# Side-chain replacements in a minibinder against a Corynebacterium septum formation initiator family protein

The target is a septum formation initiator family protein from Corynebacterium, or possibly one domain of it.

Target sequence: MHTPPTDEQLAIVAEQLGRTPRGVLAIAYTTPDNQPAVVKTAPKLGDGTPFPTLYYLTDPRLTAEASRLEVAQVMKWMEARLNADSDEGEDLRADYLAAHEHFLAERNAIEDLGTDFSGGGMPERVKCLHVLIAYALAEGPDRVRFGTEAVALAAEHGDLRGTAIPADWPTLDDLGITLAEAGEGLA

Starting binder: NELSEEELEELYIKDLRKIKKLVEAGNKEEGLKLLHNSPYIKEYIYYYYGNSQRKLMALQDFLVEIGLIDDNQ

Predicted structure:
């Protein structure tokens, strides 16, 4: 459930980001240990500045793990699977396209930016795990498979289950993936 | 596509400087039009959106600094 931010939550987000947050419409995800961690943002700020992110990852534990997964080449591994000539590749492409279309629909319901570009590289690239993690945490584990996988990798690699990440999030075993295959040095 | 990442960034910065000059001259409405309609600002924001949350925040800080948008939005 996405709720309007309280002044206390905005103060926490400002500390997490090191600046005053702009255009926060809602807290889209609060961690099990009661930290705001994903904010929903207005597609335009003030008099027309585009802010196309929709969901923005703010919890430093999660942003640090997202960065570590990116350095470990997880996005390259995900793109290889996305492009594979296989049943898995077909399923991933269908999932990623649906996630892309849903993202555009949600953002356009707030305000139309006049672009088909969503975020995180959707639907054909994997360009930012921060965006995909934020999206999955905001909307749940069935929304964007690569986001769900990234959250599960962060939970295991970063030991974040039950603190920054929901205790009931799918495990790596549930998803049929391992740290060893996903990225360099993660296991 | 014809523009390198470096060429796109240069054109993006050039359009931001134009916006700054428009605001300094009292032409805030024309500054907003250029912000909205610049193909280079649009492509740079959307192309780099997923690579760095920090770059998007830096653009917002610049637009507040020059007076094009309000900090309290």
């Amino acid at each position: 459930m996405h709720t309007p931010p309280t002044d206390e939550q905005l103060a926490i987000v400002a500390e997490q980001l090191g600046r005053t947050p702009r255009g926060v419409l809602a807290i889209a995800y609060t961690t099990p240990d009661n930290q705001p961690a994903v904010v929903k943002t207005a597609p335009k700020l003030g008099d027309g500045t585009p802010f196309p992110t929709l969901y923005y990852l703010t919890d430093p534990r999660l942003t640090a793990e997202a960065s570590r997964l990116e350095v470990a080449q997880v996005m390259k591994w995900m793109e290889a699977r996305l492009n594979a000539d296989s049943d898995e590749g077909e399923d991933l492409r269908a999932d990623y396209l649906a996630a892309h279309e849903h993202f555009l629909a949600e953002r356009n319901a707030i305000e139309d930016l006049g672009t088909d570009f969503s975020g995180g590289g959707m639907p054909e690239r994997v360009k930012c795990l921060h965006v995909l993690i934020a999206y999955a945490l905001a909307e749940g584990p069935d929304r964007v498979r690569f986001g769900t996988e990234a959250v599960a990798l962060a939970a295991e690699h970063g030991d974040l289950r039950g603190t920054a990440i929901p205790a009931d999030w799918p495990t790596l075993d549930d998803l049929g993936i391992t740290l060893a295959e996903a990225g360099e040095g993660l296991a | 596509n014809e523009l390198s990442e470096e060429e796109l960034e240069e054109l993006y910065i050039k359009d931001l400087r134009k916006i700054k000059k428009l605001v300094e001259a009292g032409n805030k409405e024309e500054g907003l039009k250029l912000l909205h309609n610049s193909p280079y600002i649009k492509e740079y924001i959307y192309y780099y959106y997923g690579n760095s949350q920090r770059k998007l925040m830096a653009l917002q800080d610049f637009l507040v600094e020059i007076g094009l948008i309000d900090d309290n939005q």

All structures and binding outcomes here are computational predictions, not measurements.

## Y46->E

The binder replacement Y46->E is predicted to be neutral. It trades an aromatic ring in helix 3 for a carboxylate, but neither version docks reliably, so there are no contacts to compare. The starting design remains the baseline, the best design so far, from which each candidate is made.

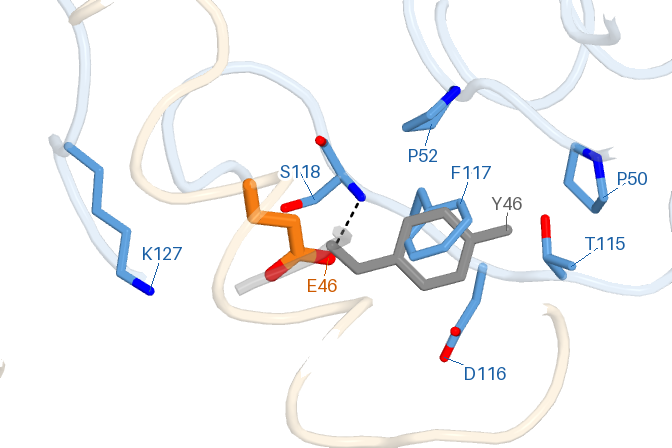
Y46->E, with the old side chain in gray, the new one in orange and target residues, including P50, P52 and F117, in blue. Dashes in these pictures mark polar contacts in a single prediction; only those that persist from model to model count as bonds in the text.

## K28->E/I45->K/G50->S/V64->D

K28->E/I45->K/G50->S/V64->D is expected to reduce affinity and is discarded. Putting charges at hydrophobic positions in helices 3 and 4 may disturb packing, but without a dependable pose no contact explains the loss.

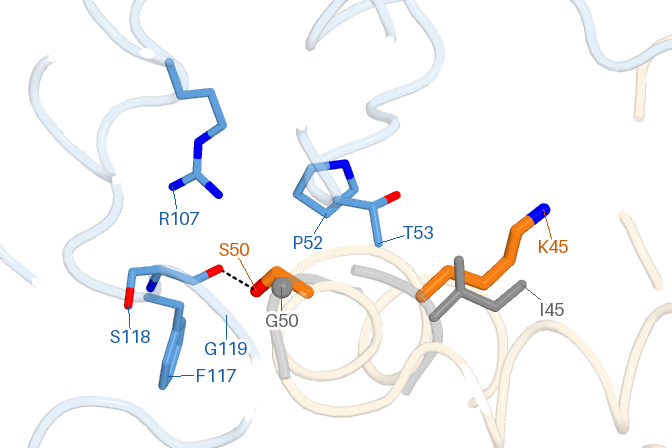
G50->S and I45->K near target P52, F117 and S118, with the old binder laid onto the new pose.

## L35->Y/Y46->K/Q53->E/Q60->E

L35->Y/Y46->K/Q53->E/Q60->E gives a predicted loss. Helix 2 gains a ring, helix 3 a positive charge and helix 4 two acids. The binder's placement remains uncertain, and no single replacement can be blamed.

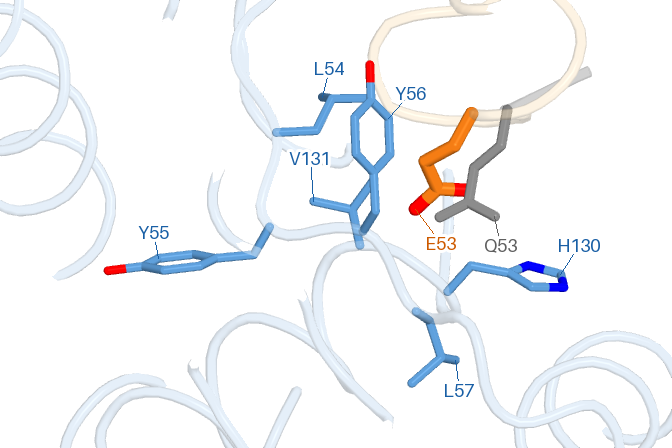
Q53->E beside target Y55, Y56 and V131.

## G50->Q/Q60->R/Q73->A

Expected affinity is essentially unchanged by G50->Q/Q60->R/Q73->A. An amide in helix 3, a positive charge in helix 4 and a shorter terminal side chain still leave the binding mode undefined.

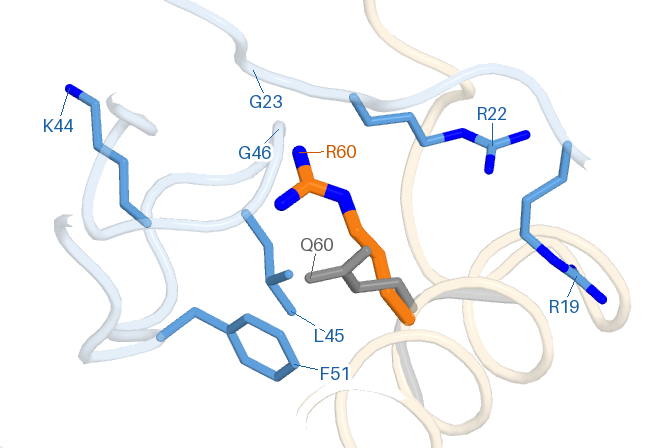
Q60->R near target R19, R22 and L45.

## G50->Y

G50->Y is predicted to be neutral. The new helix 3 tyrosine grazes target G119, G120 and C128, contact that is apparently too light to matter.

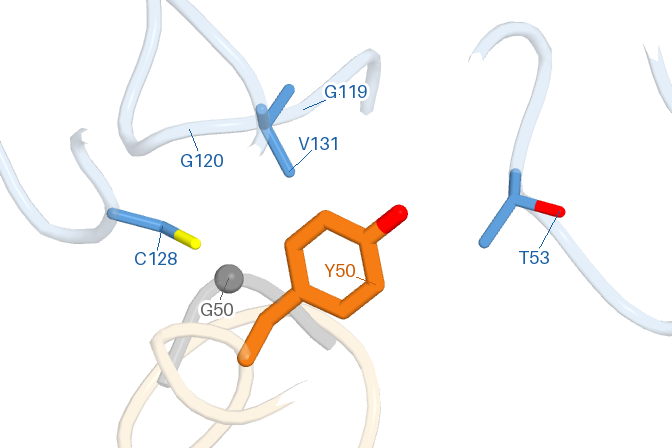
G50->Y with target G119, G120 and C128.

## L32->Y/N51->S/M57->Y

L32->Y/N51->S/M57->Y brings no predicted gain or loss. Whereas the baseline lacks a settled pose, binder Y57 in helix 4 rests against target R19, R22 and Y56, whose flat groups can suit an aromatic ring. Binder Y32 only brushes target D47, as binder S51 does target E70 and C128.

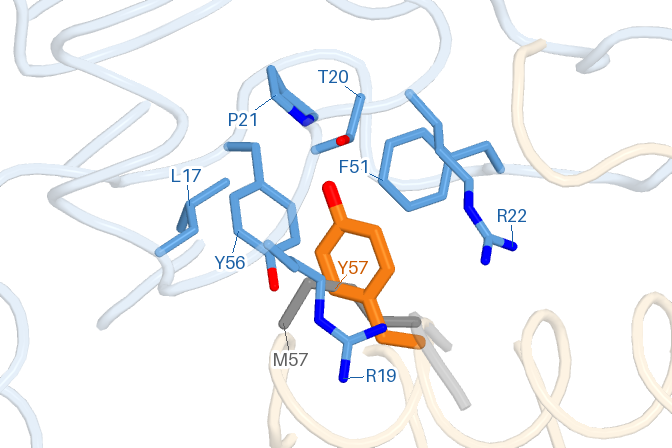
M57->Y among target R19, R22 and Y56.

## L35->W/H36->Q/I45->F/Q60->D

L35->W/H36->Q/I45->F/Q60->D is expected neither to help nor to hurt. In helix 2, W35 hydrogen-bonds to target T49, and Q36 to the backbone of target D47. Binder F45 lies on target P50 and P52, while binder D60 forms salt bridges with target R19 and R22. These pairings are chemically sensible and do not explain the lack of a gain.

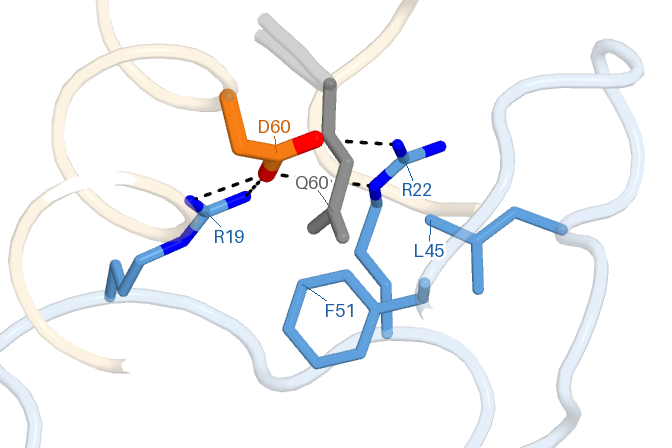
Q60->D with target R19, R22, L45 and F51.

## L32->K/L56->S/L63->P

The prediction for L32->K/L56->S/L63->P is about level with the baseline. Removing leucines and placing proline in helix 4 would ordinarily be risky, but a binder that docks unreliably both before and after may have little to lose.

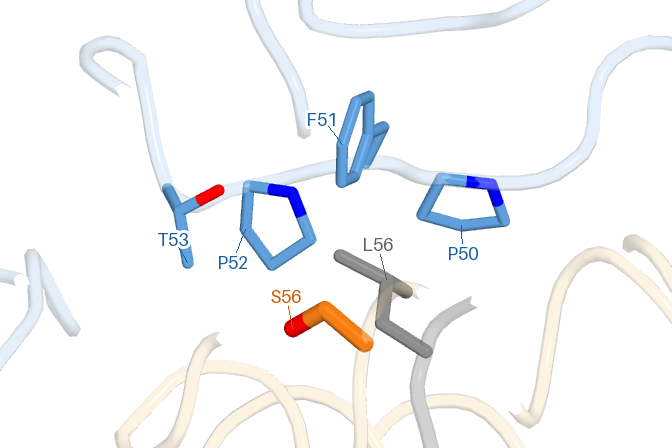
L56->S near target F51 and P52.

## Y47->T/Q53->S/V64->L

Y47->T/Q53->S/V64->L leaves predicted affinity much as it was. Two side chains shrink to small hydroxyl-bearing ones and a hydrophobic one grows, with no credible pose emerging.

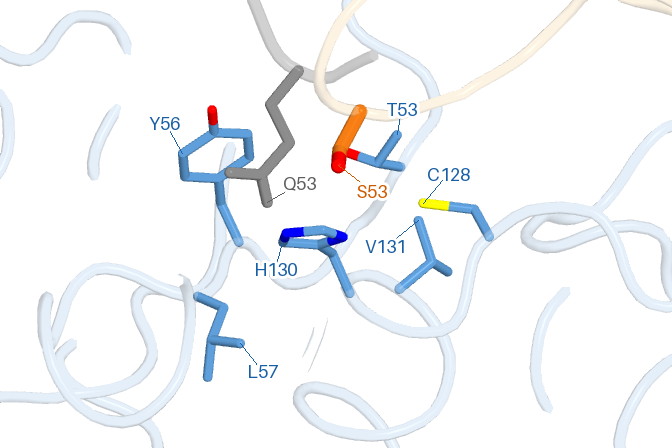
Q53->S near target T53, Y56 and V131.

## Y48->F/N51->S/R54->K

Y48->F/N51->S/R54->K is predicted to be neutral. The replacements preserve aromatic, polar and basic character, respectively, and the docking stays unresolved.

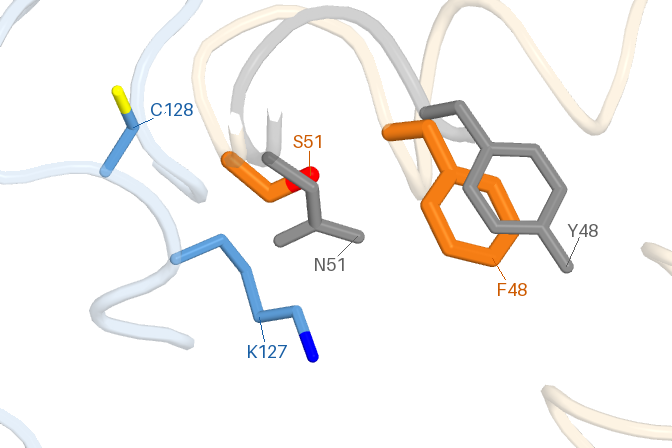
N51->S and Y48->F with target K127 and C128.

## G50->I

G50->I has no appreciable effect on expected affinity. Hydrophobic bulk at this helix 3 position does not settle the binder on the target, and the baseline is still the starting design.

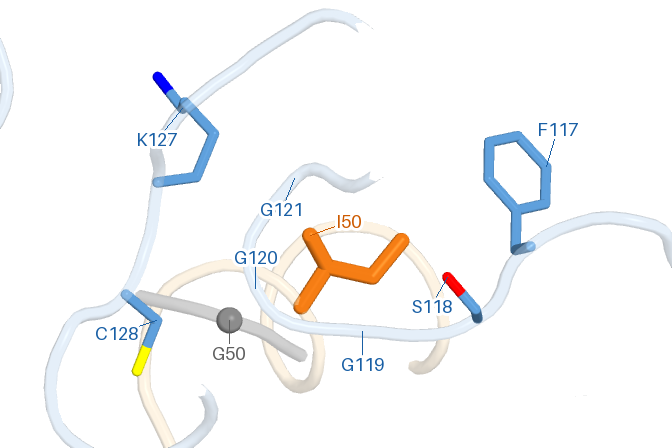
G50->I near target S118, G121 and K127.

## Y49->A

Y49->A is expected to enhance affinity, and this candidate becomes the baseline. The binder now takes up a pose, with its Y46 against target P50, P52, T115 and F117, although A49 itself makes no persistent contact. The benefit therefore seems indirect: the bulky tyrosine may have kept helix 3 from approaching the target, an obstacle that the small, helix-favoring alanine would remove.

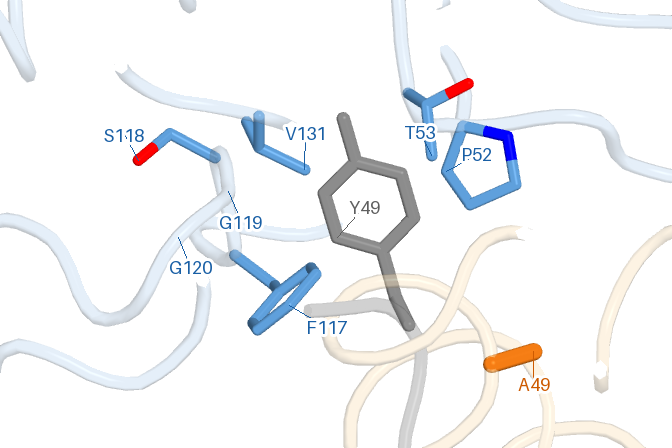
Y49->A with target P52, F117 and G120.

## Y46->E/G50->D/L59->M/Q60->E

With Y46->E/G50->D/L59->M/Q60->E the modelled interface improves greatly, and all four replacements are carried forward. Where binder G50 only skimmed the surface, D50 hydrogen-bonds to target S118 and the G121 backbone and lies against target K127. A short carboxylate suits this combination of hydrogen-bond donors and positive charge. Binder E60 keeps the glutamine's contact with target R22, adds target L45 and F51, and forms a salt bridge with target R19.

Of the tyrosine's former partners, binder E46 retains only target F117, while binder M59 makes new but faint contact with target L45 and F51. The pose also shifts: binder H36 hydrogen-bonds to target D47, and binder A49 and Q53 meet target P52 and T53, respectively. In exchange, binder I45 leaves target P50, and Q53 loses hydrogen bonds to target Y56 and L57.

D50 and E60 are plausible contributors, but neither is tested alone. Y46->E was predicted to be neutral by itself, though in a binder that still carried Y49.

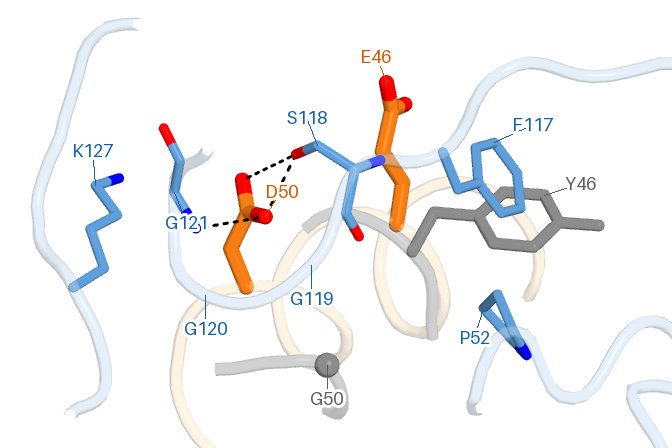
G50->D and Y46->E with target F117, S118, G121 and K127.

## N51->W/M57->W/E60->Q

N51->W/M57->W/E60->Q produces a large predicted loss and is dropped. Binder W51 contacts target K127, as the asparagine did. W57 spreads beyond the methionine's target partners, R19 and Y56, onto L17, P21, T41 and F51, while the uncharged binder Q60 gives up the R19 salt bridge. Binder D50 gains a salt bridge with target K127 but loses its hydrogen bond to target S118 and its packing against S118 and G121. The added bulk may displace better-fitting polar contacts.

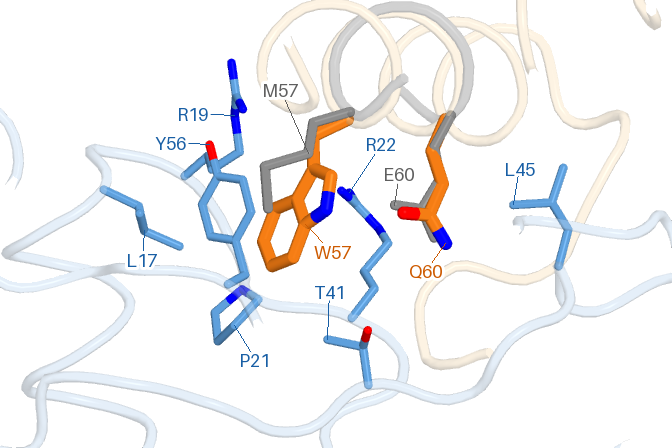
M57->W and E60->Q with target L17, R19, R22 and Y56.

## M57->W

On its own, M57->W is predicted to be strongly deleterious. The indole adds target L17 and F51 to the methionine's contacts, but binder D50, N51 and Q53 lose their packing against target G121, K127 and V131, respectively. A large ring here probably levers the binder away from the neighboring patch, and could account for much of the preceding loss. Tyrosine at this position showed no predicted cost, but that was alongside other replacements, in a design with no established fit to disrupt.

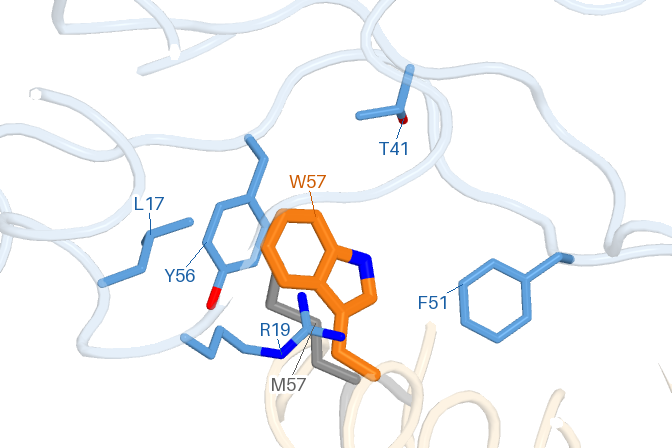
M57->W among target L17, R19, F51 and Y56.

## E46->I/L56->V/I69->K/D71->Y

The modelled interface deteriorates sharply with E46->I/L56->V/I69->K/D71->Y, so the baseline stands. All four original residues had target partners: E46 met F117, L56 met F51 and P52, and in the terminal loop I69 met L45 and D47 while D71 formed a salt bridge with R22. The candidate no longer docks convincingly, and the damage cannot be divided among its replacements.

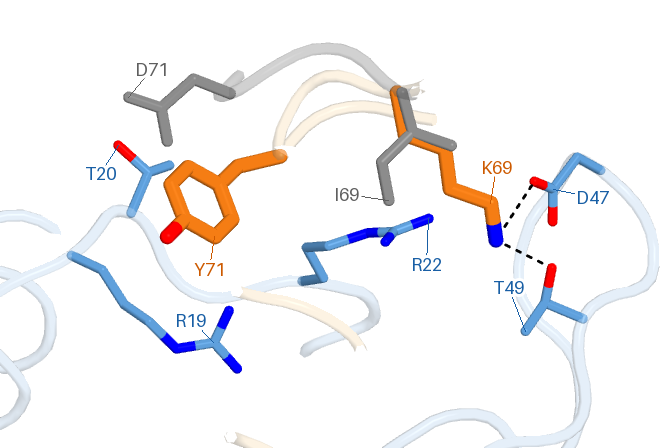
I69->K and D71->Y near target R22 and D47, with the old binder superimposed on the new pose.

## A58->D/E60->A/D71->E

A58->D/E60->A/D71->E is predicted to be beneficial and gives the new baseline. Binder A58 had no stable partner, whereas D58 forms a salt bridge with target R19. Binder A60 surrenders the glutamate's bridge to that arginine and keeps only target L45, so the charge pairing effectively moves along helix 4.

In the loop, E71 merely brushes target T20 and R22, losing the aspartate's salt bridge. Elsewhere, binder Q53 gains a hydrogen bond to the backbone of target Y55. Reaching R19 from position 58 may let the helix sit better, although the three effects are not separated.

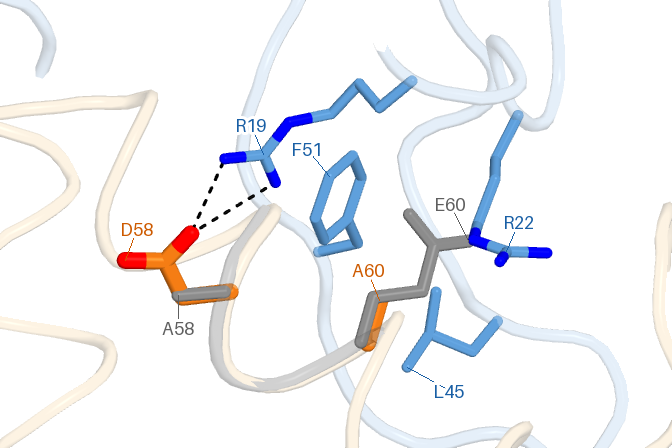
E60->A and A58->D with target R19, R22 and L45.

## L56->F

L56->F is expected to hurt affinity severely and is not kept. Phenylalanine touches the same target residues as leucine, F51 and P52. However, binder D50 and N51 lose their packing against target G121 and K127, and binder Q53 loses its hydrogen bond to target Y55. As with M57->W, a larger side chain on helix 4 seems to loosen contacts elsewhere.

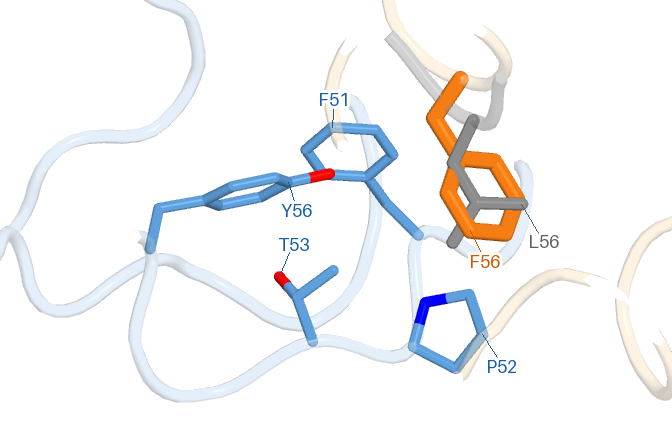
L56->F against target F51 and P52.

## The final design and what the predictions favor

The best design is the candidate made by A58->D/E60->A/D71->E. Relative to the start it carries Y46->E/Y49->A/G50->D/A58->D/L59->M/Q60->A/D71->E, with a large predicted gain in affinity and a confidently modelled interface.

Final binder: NELSEEELEELYIKDLRKIKKLVEAGNKEEGLKLLHNSPYIKEYIEYYADNSQRKLMDMADFLVEIGLIDENQ

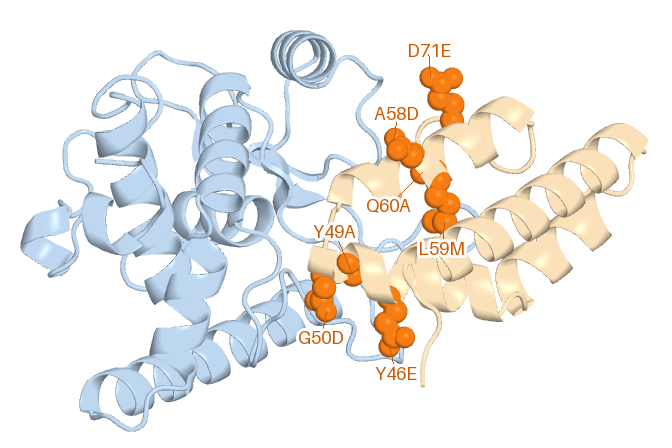
The final complex, with the target in pale blue, the binder in pale orange and side chains that differ from the start as orange spheres.

Binder helices 3 and 4 carry most of the interface. On helix 3, the predictions favor a small residue at position 49, where alanine fits against target P52 and forms a backbone-to-backbone hydrogen bond with target G120. Beside it, the best-predicted designs have a short hydrogen-bond acceptor, D50, facing target S118 and G121. Binder I45 and E46 cover target F117, and binder N51 meets target K127.

On helix 4, the favored arrangement sets acids opposite the target's arginines, with D58 pairing with R19, and D61 with both R19 and R22. Binder Q53 offers an amide to the backbone of target Y55. Medium-sized hydrophobic side chains suit binder position 56, against target F51 and P52, and position 57, against target R19 and Y56. At the edge, binder H36 hydrogen-bonds to target D47, and binder A60 and I69 rest on target L45.

The predictions disfavor tyrosine at binder position 49 and, once the binder is seated, phenylalanine at 56 or tryptophan at 57. They favor side chains small enough to let both helices lie close to the target and keep their polar contacts.